The target is an acylphosphatase from Bacteroidota, a small enzyme that hydrolyzes acyl phosphates. The site of interest spans one of its helices and the neighboring strands, and the binder is a nanobody.

Target sequence: MIQSIQLVITGRVQGVFYRASMRDKAEALGASGFVQNREDGSVYAEIEGEAQVLGKLIDWCHAGPAGARVDGVKATHQPAKGYQGFAIRRS

Starting nanobody: QVQLVESGGGLVQAEGSLRLSCLVSGDVNILLQLGWYRQAPGKQREFVARIGYSGAITYADSVRGRFTISKDNSKKTLYLQMGSLQPEDTAVYYCRLWGDRTYWGQGTQVTVSS

This is the structural model for those sequences.
């Protein structure tokens, strides 16, 4: 069963390769969706896949890449959107 | 408002067992990562165990093989089954939730006598 989850990731998470690292992780796990930077300094993502896959991706999001300091990850369920692949979106 | 309440601590003899519980209450739609930390008198709070949303588990080396972390998402409860307890396991044990920010419980005392 495909789930869809919105993520708001806060901390020192921009300018540290977070989006590229998340895309690489999502692709390795087989998750779909997108990730983008927000003007308030947070990283926003929507992720889709099997619960097991999304759980692993969310666990990674709490750590992030080596340069990041992740202060929080807020996750919210949403209706599936049917994303194919995982993209970095520019604003 | 998220609250964490630990229970199940107490006095136990060496080689004994205890089961700790942590009830998560409040507006939490997803239990992302939960874990246990402990703080012995005069020491820094140290990591004990963590269970992720996926069910992935990490233990501190000092407790691997003796402690088992688990969770029940339907009851919003985190567990720590502690076996083969030794006096050096004496500490206040804290539940932690990694959510939109870090949440801590008030702690429950575990005392292991020789």
């Amino acid at each position: 069963m495909i789930q869809s989850i919105q993520l708001v990731i806060t901390g020192r998470v921009q300018g540290v390769f977070y989006r590229a690292s998340m895309r690489d992780k999502a692709e390795a796990l087989g998750a779909s969706g997108f990730v983008q930077n927000r003007e308030d300094g947070s990283v926003y993502a929507e992720i889709e896949g099997e619960a097991q896959v999304l759980g692993k991706l969310i666990d990674w999001c709490h750590a992030g890449p080596a340069g990041a300091r992740v202060d929080g990850v807020k996750a919210t369920h949403q209706p599936a959107k049917g994303y194919q692949g995982f993209a970095i979106r520019r604003s | 408002q998220v609250q964490l309440v630990e229970s199940g601590g107490g006095l136990v003899q060496a080689e004994g067992s205890l089961r700790l519980s942590c009830l998560v209450s409040g507006d939490v739609n997803i239990l992302l990562q939960l874990g246990w930390y402990r703080q012995a008198p005069g020491k820094q709070r140290e990591f004990v165990a963590r269970i992720g949303y996926s069910g992935a588990i990490t233990y501190a080396d000092s407790v691997r093989g003796r402690f088992t972390i688990s969770k029940d998402n339907s009851k919003k409860t985190l567990y720590l089954q502690m076996g083969s307890l030794q006096p050096e396991d004496t500490a206040v044990y804290y539940c932690r939730l990694w959510g939109d920010r870090t949440y801590w419980g008030q702690g429950t005392q575990v005392t292991v006598s020789s």

Residues are numbered sequentially along each chain, not by an antibody scheme, and all edits are to the nanobody. Every structure here is a prediction, and every effect comes from comparing modelled interfaces, not from measurement.

At the start, the nanobody's CDR2 meets the target helix: Y53 lies against G55, S54 lies against G55 and K56, and both hydrogen-bond to D59. In CDR1, Q33 touches target H62, L32 touches A75, and I30 touches A75 and H77. In CDR3, G99 forms a backbone-to-backbone hydrogen bond with target V73, and D100 rests against K74. Each mutant is made from the best design so far and compared with it.

## Mutant 1: D100W

The predicted effect of D100W, in CDR3, is negative. The aspartate lay against target K74, where its charge could complement the lysine. With a bulky, neutral tryptophan there, the nanobody cannot be placed reliably, so the starting design stays.

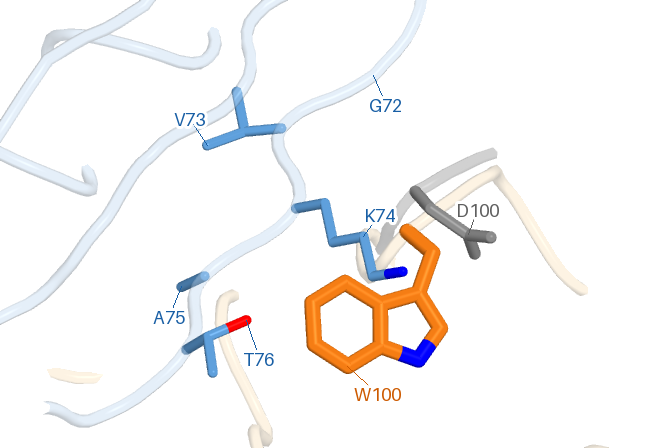
D100W laid onto the earlier pose near target V73, K74 and A75, with the old side chain in gray, the new one in orange and target residues in blue. In every panel, a dashed line is a polar contact in that particular model; the discussion ignores those that don't recur across predictions.

## Mutant 2: D100T

D100T has a strongly negative predicted effect. Threonine is small and polar, yet the pose again becomes uncertain. Bulk alone is therefore an unlikely explanation, and the loss of the charge beside target K74 may matter more.

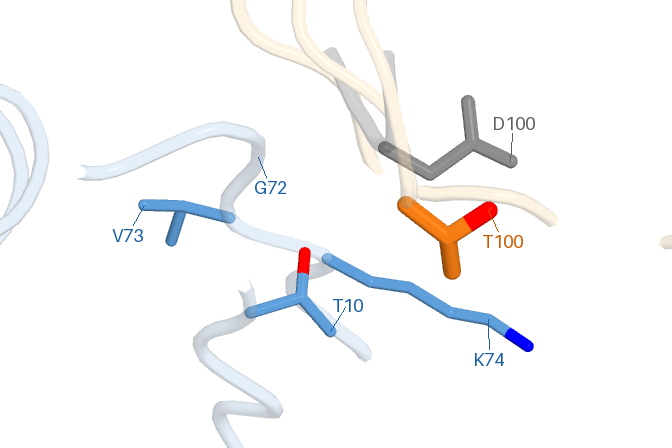
D100T with target T10, G72, V73 and K74.

## Mutant 3: Y53K and S54H

Together, the CDR2 edits Y53K and S54H are strongly negative in the prediction. The original pair covered target G55 and hydrogen-bonded to D59, whereas the mutant has no dependable pose. An aromatic ring and a small hydroxyl side chain disappear at once, so neither edit can be singled out.

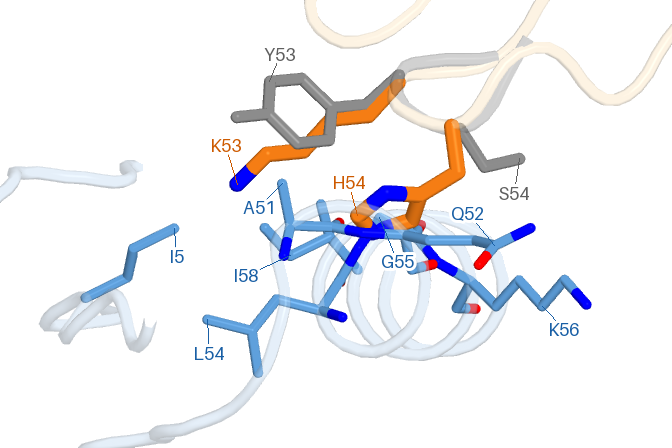
Y53K and S54H laid onto the earlier pose near target G55, K56 and I58.

## Mutant 4: D100K

For D100K, the predicted effect is large and negative. The edit reverses the charge that lay against target K74, and no trustworthy complex emerges. Repulsion between lysines is plausible, although neutral threonine also fared badly.

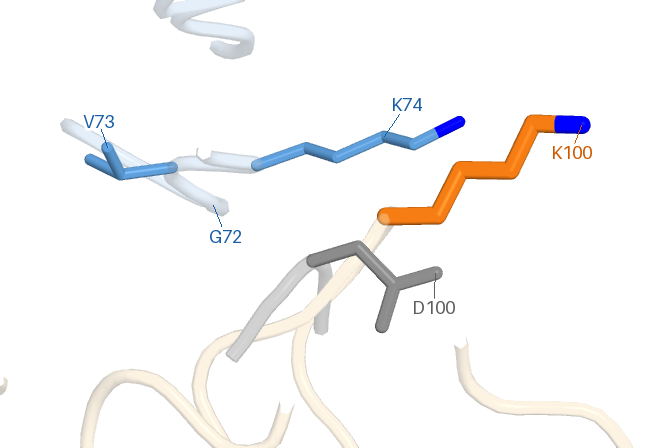
D100K with target G72, V73 and K74.

## Mutant 5: L32H and G52L

Combining L32H in CDR1 with G52L in CDR2 gives a strongly positive predicted effect. L32 touched only target A75, while histidine keeps that contact, leans against target H62 and hydrogen-bonds to it. G52 hardly reached target D59, but leucine has a side chain to lay against it. Nanobody S54 loses its contact with target G55.

Both edits add contact with the helix, and this mutant cannot divide the credit between them. Both are carried forward in the best design so far.

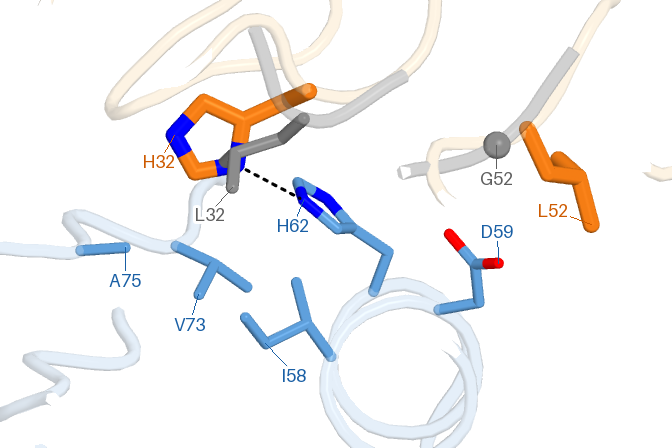
L32H and G52L with target I58, D59, H62 and A75.

## Mutant 6: D100Y

On this new background, D100Y is predicted to have a strongly negative effect. D100 lay against target K74 and also paired its backbone with V73. Tyrosine offers a hydroxyl but no negative charge, and the model no longer settles on a pose.

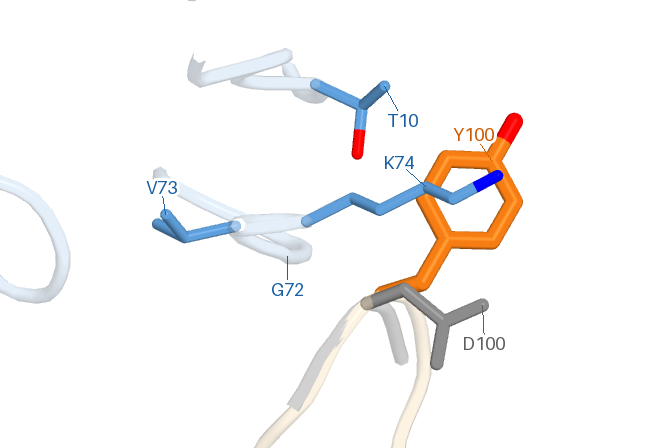
D100Y with target T10, G72, V73 and K74.

## Mutant 7: H32V and Y53K

The predicted effect of H32V with Y53K is strongly negative. Valine cannot reproduce the side-chain hydrogen bond from H32 to target H62, and lysine removes the ring that lay over target G55 and I58. Either change could explain why the placement becomes unreliable.

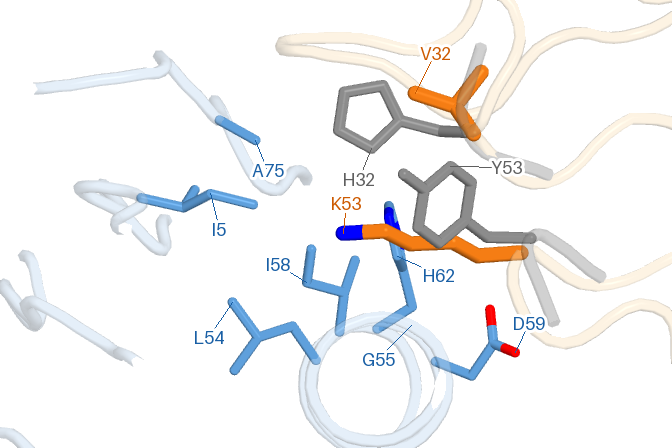
H32V and Y53K laid onto the earlier pose near target G55, I58, H62 and A75.

## Mutant 8: H32N and S54T

H32N paired with S54T yields a large negative predicted effect. H32 touched target H62 and A75, while S54 touched K56 and hydrogen-bonded to D59. Both replacements can still form hydrogen bonds, yet the pose is uncertain. Retaining polarity is apparently not enough for at least one of these positions.

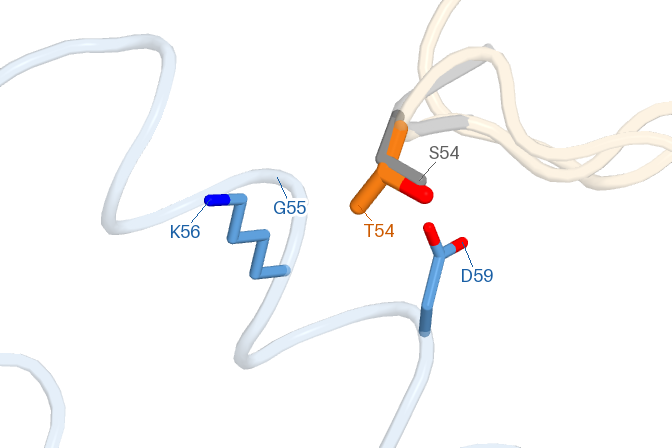
S54T laid onto the earlier pose near target G55, K56 and D59.

## Mutant 9: D100F

With D100F, the predicted effect is strongly negative. Phenylalanine puts a wholly nonpolar ring where aspartate met target K74, and no reliable pose results. Like the earlier replacements, it gives up the acidic group.

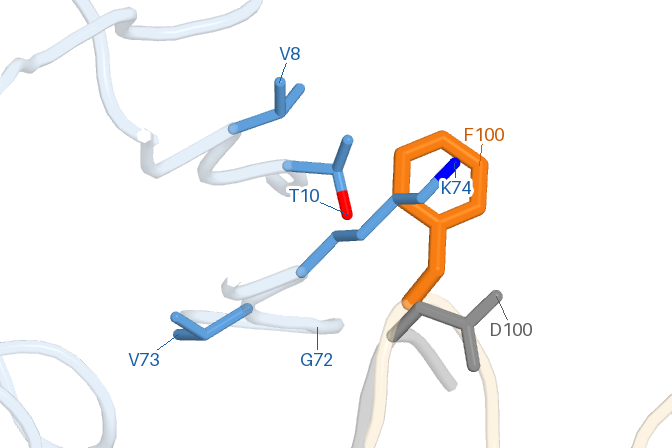
D100F with target T10, G72, V73 and K74.

## Mutant 10: L31Y

L31Y, in CDR1, has a positive predicted effect. The leucine made no consistent contact with the target. Tyrosine reaches target I5, G55 and I58 and hydrogen-bonds to Q3, while its backbone bonds to H62.

Tyrosine probably suits this spot because its ring can cover nonpolar surface between helix and strand while its hydroxyl finds a polar partner. Y31 joins the best design so far.

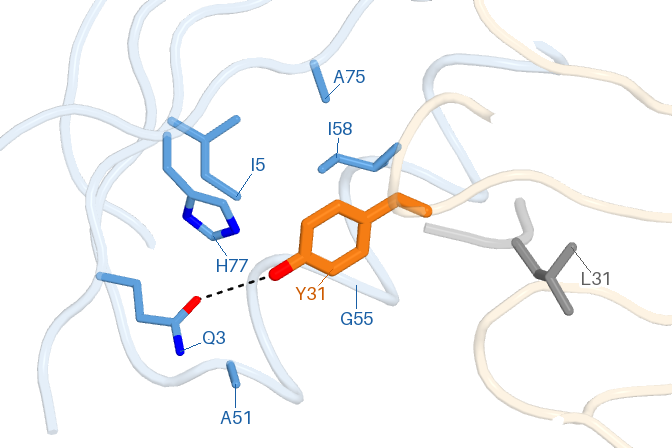
L31Y, with the old binder laid onto the new pose, near target Q3, I5, G55 and I58.

## Mutant 11: S54T

Made alone, S54T is positive in the prediction. In the preceding design, serine hydrogen-bonded to target D59 through both backbone and side chain. Threonine keeps those bonds and, with its extra methyl group, also sits against target G55 and K56.

The interface shifts elsewhere too. Nanobody W98 now meets target H62, nanobody T102 bonds to the backbone of target D71, and Y31 loses its bond to target Q3. The gain may therefore be partly indirect. T54 is carried forward, and the result points to H32N as the likelier problem in mutant 8, though the backgrounds differ.

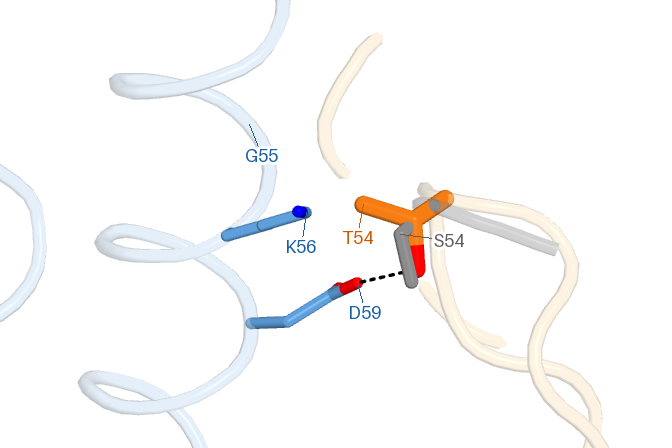
S54T with target G55, K56 and D59.

## Mutant 12: D100Y

Repeated on the design carrying Y31 and T54, D100Y has a negative predicted effect. This time the pose holds, and tyrosine lies against target K74 as aspartate did. Nanobody N29 moves its hydrogen bond from the backbone of target A75 to that of V73. Touching K74 seems insufficient, which again suggests a role for charge, and D100 stays.

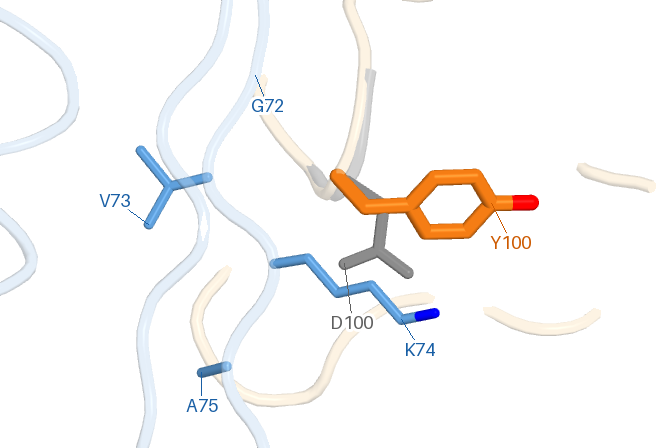
D100Y with target V73, K74 and A75.

## Mutant 13: Y31V and Y53R

The prediction for Y31V with Y53R is strongly negative. In the best design so far, Y31 lies against target I5, I58, A75 and H77 and hydrogen-bonds to H77, while Y53 covers G55. Valine is much shorter and lacks a hydroxyl, and arginine is flexible and charged. With both rings gone the pose is doubtful, and their separate contributions cannot be resolved.

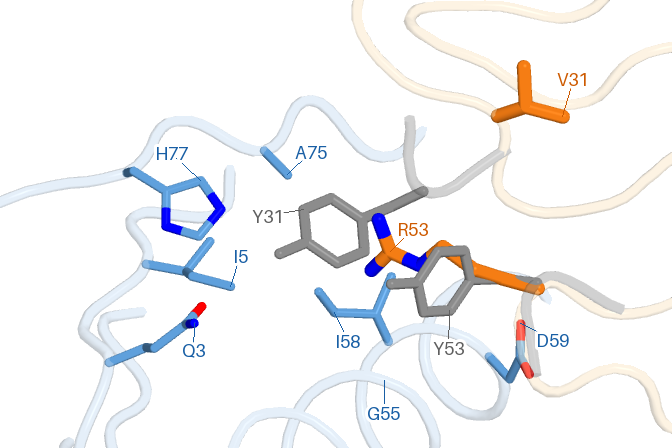
Y31V and Y53R laid onto the earlier pose near target I5, G55, I58 and H77.

## Mutant 14: N29S and G99S

N29S in CDR1 with G99S in CDR3 is essentially neutral in the prediction. The shorter serine at position 29 gives up asparagine's hydrogen bond to the backbone of target A75. Serine at position 99 retains the pairing with target V73, which uses only backbone atoms. The N29 bond appears dispensable, unless the edits offset each other. Neither is kept.

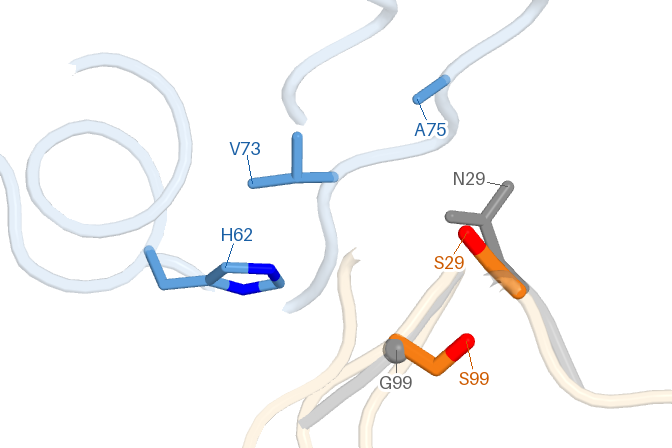
G99S and N29S with target H62, V73 and A75.

## Mutant 15: Y53I and T102A

A strongly negative predicted effect follows from Y53I with T102A in CDR3. Isoleucine swaps the flat ring over target G55 for a branched side chain. Alanine could still pair through its backbone with target D71, but it lacks the hydroxyl that T102 also bonded there. The complex cannot be modelled with confidence, and either loss may be responsible.

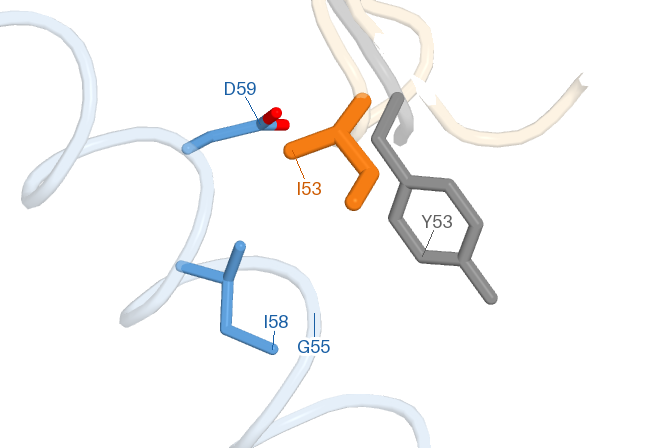
Y53I laid onto the earlier pose near target G55, I58 and D59.

## Mutant 16: I30Q and R101I

I30Q in CDR1 with R101I in CDR3 leaves the prediction about unchanged. I30 has no persistent contact in the best design so far, and glutamine only grazes target H77. At position 101, arginine and isoleucine alike just brush target D71 and G72. These side chains seem peripheral, and the edits are not retained.

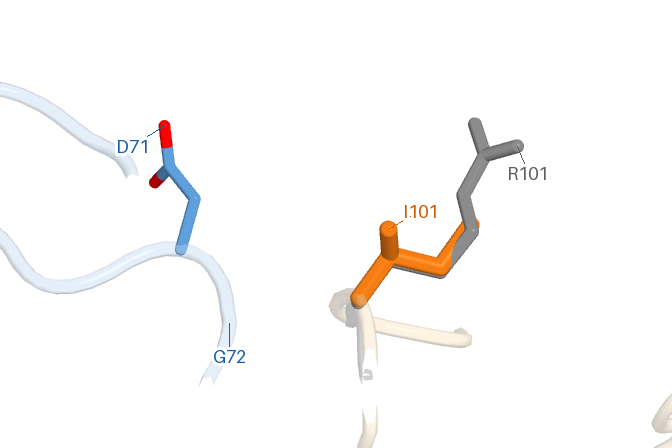
R101I with target D71 and G72.

## Mutant 17: L52G

Reverting position 52 with L52G has a negative predicted effect. Leucine rested against target D59, whereas glycine scarcely reaches it. This isolates one edit from mutant 5 and indicates that the leucine helps in its own right, probably by filling space beside the helix. L52 stays.

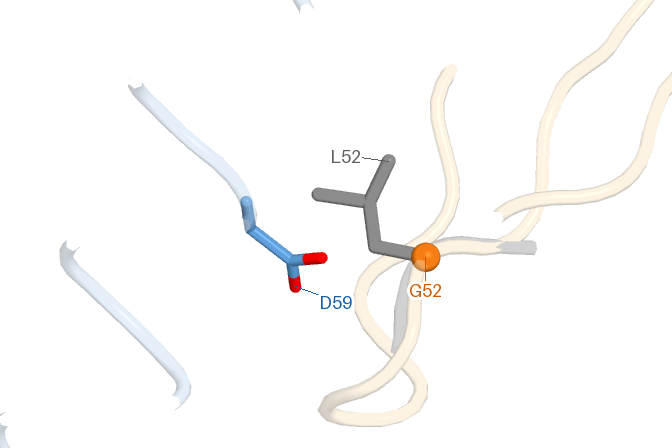
L52G with target D59.

## Mutant 18: G99E and R101Y

For G99E with R101Y, the predicted effect is large and negative. G99 paired with the backbone of target V73, and R101 only skimmed D71 and G72, but the mutant has no reliable placement. Serine and isoleucine were tolerated at these positions, so a long acidic side chain or a bulky ring may disturb the pairing. Which edit matters is unresolved.

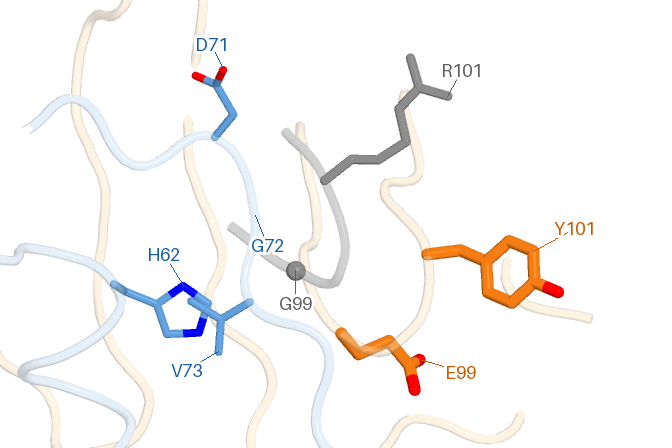
G99E and R101Y with target D71, G72 and V73.

## Mutant 19: Y53K

On its own, Y53K is strongly negative in the prediction. Y53 lay over target G55 and bonded to D59 through its backbone, and with lysine the pose becomes uncertain despite the nearby acid. Glycine leaves a flat patch on a helix, which a ring probably covers better than a flexible chain. This fits the lysine, arginine and isoleucine replacements seen in combination, and Y53 stays.

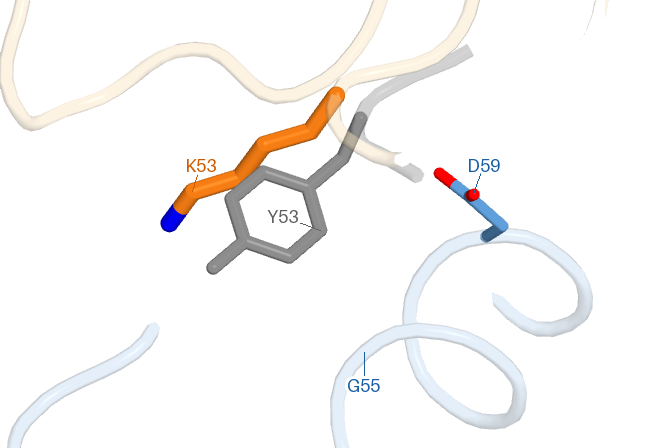
Y53K laid onto the earlier pose near target G55 and D59.

## What the predictions favor

The best design overall is mutant 11, carrying L31Y, L32H, G52L and S54T. Its interface is confidently modelled and predicted to be far better than the starting one.

Final nanobody: QVQLVESGGGLVQAEGSLRLSCLVSGDVNIYHQLGWYRQAPGKQREFVARILYTGAITYADSVRGRFTISKDNSKKTLYLQMGSLQPEDTAVYYCRLWGDRTYWGQGTQVTVSS

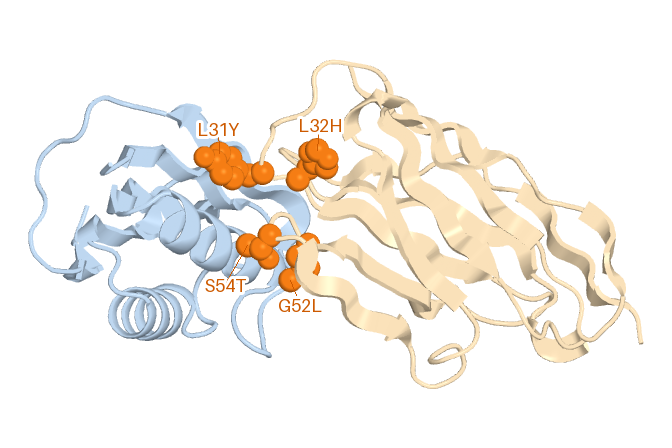
The whole final complex, with the target in pale blue, the binder in pale orange and side chains that differ from the start as orange spheres.

Along the target helix, the predictions favor close cover of G55, K56 and D59. The nanobody provides it with a space-filling leucine at 52, an aromatic tyrosine at 53 and a small, hydroxyl-bearing threonine at 54. Target D59 also takes hydrogen bonds from nanobody Q33, Y53 and T54, while Q33 and W98 lie against target H62.

Between helix and strands, they favor tyrosine at 31, with its ring against target I5, I58 and A75 and a hydrogen bond to H77. Histidine at 32 is a cautious choice to keep: both mutants replacing it fared badly, but it was never changed alone and has no clear contact in the final model.

Along the strand, they favor backbone pairing from nanobody G99 and T102 to target V73 and D71, with aspartate at 100 beside target K74. Positions 29, 30 and 101 appear to allow some variation. The changes to avoid are neutral or positive side chains at 100, loss of the ring at 53, glycine at 52, and enlarging 99 and 101 together.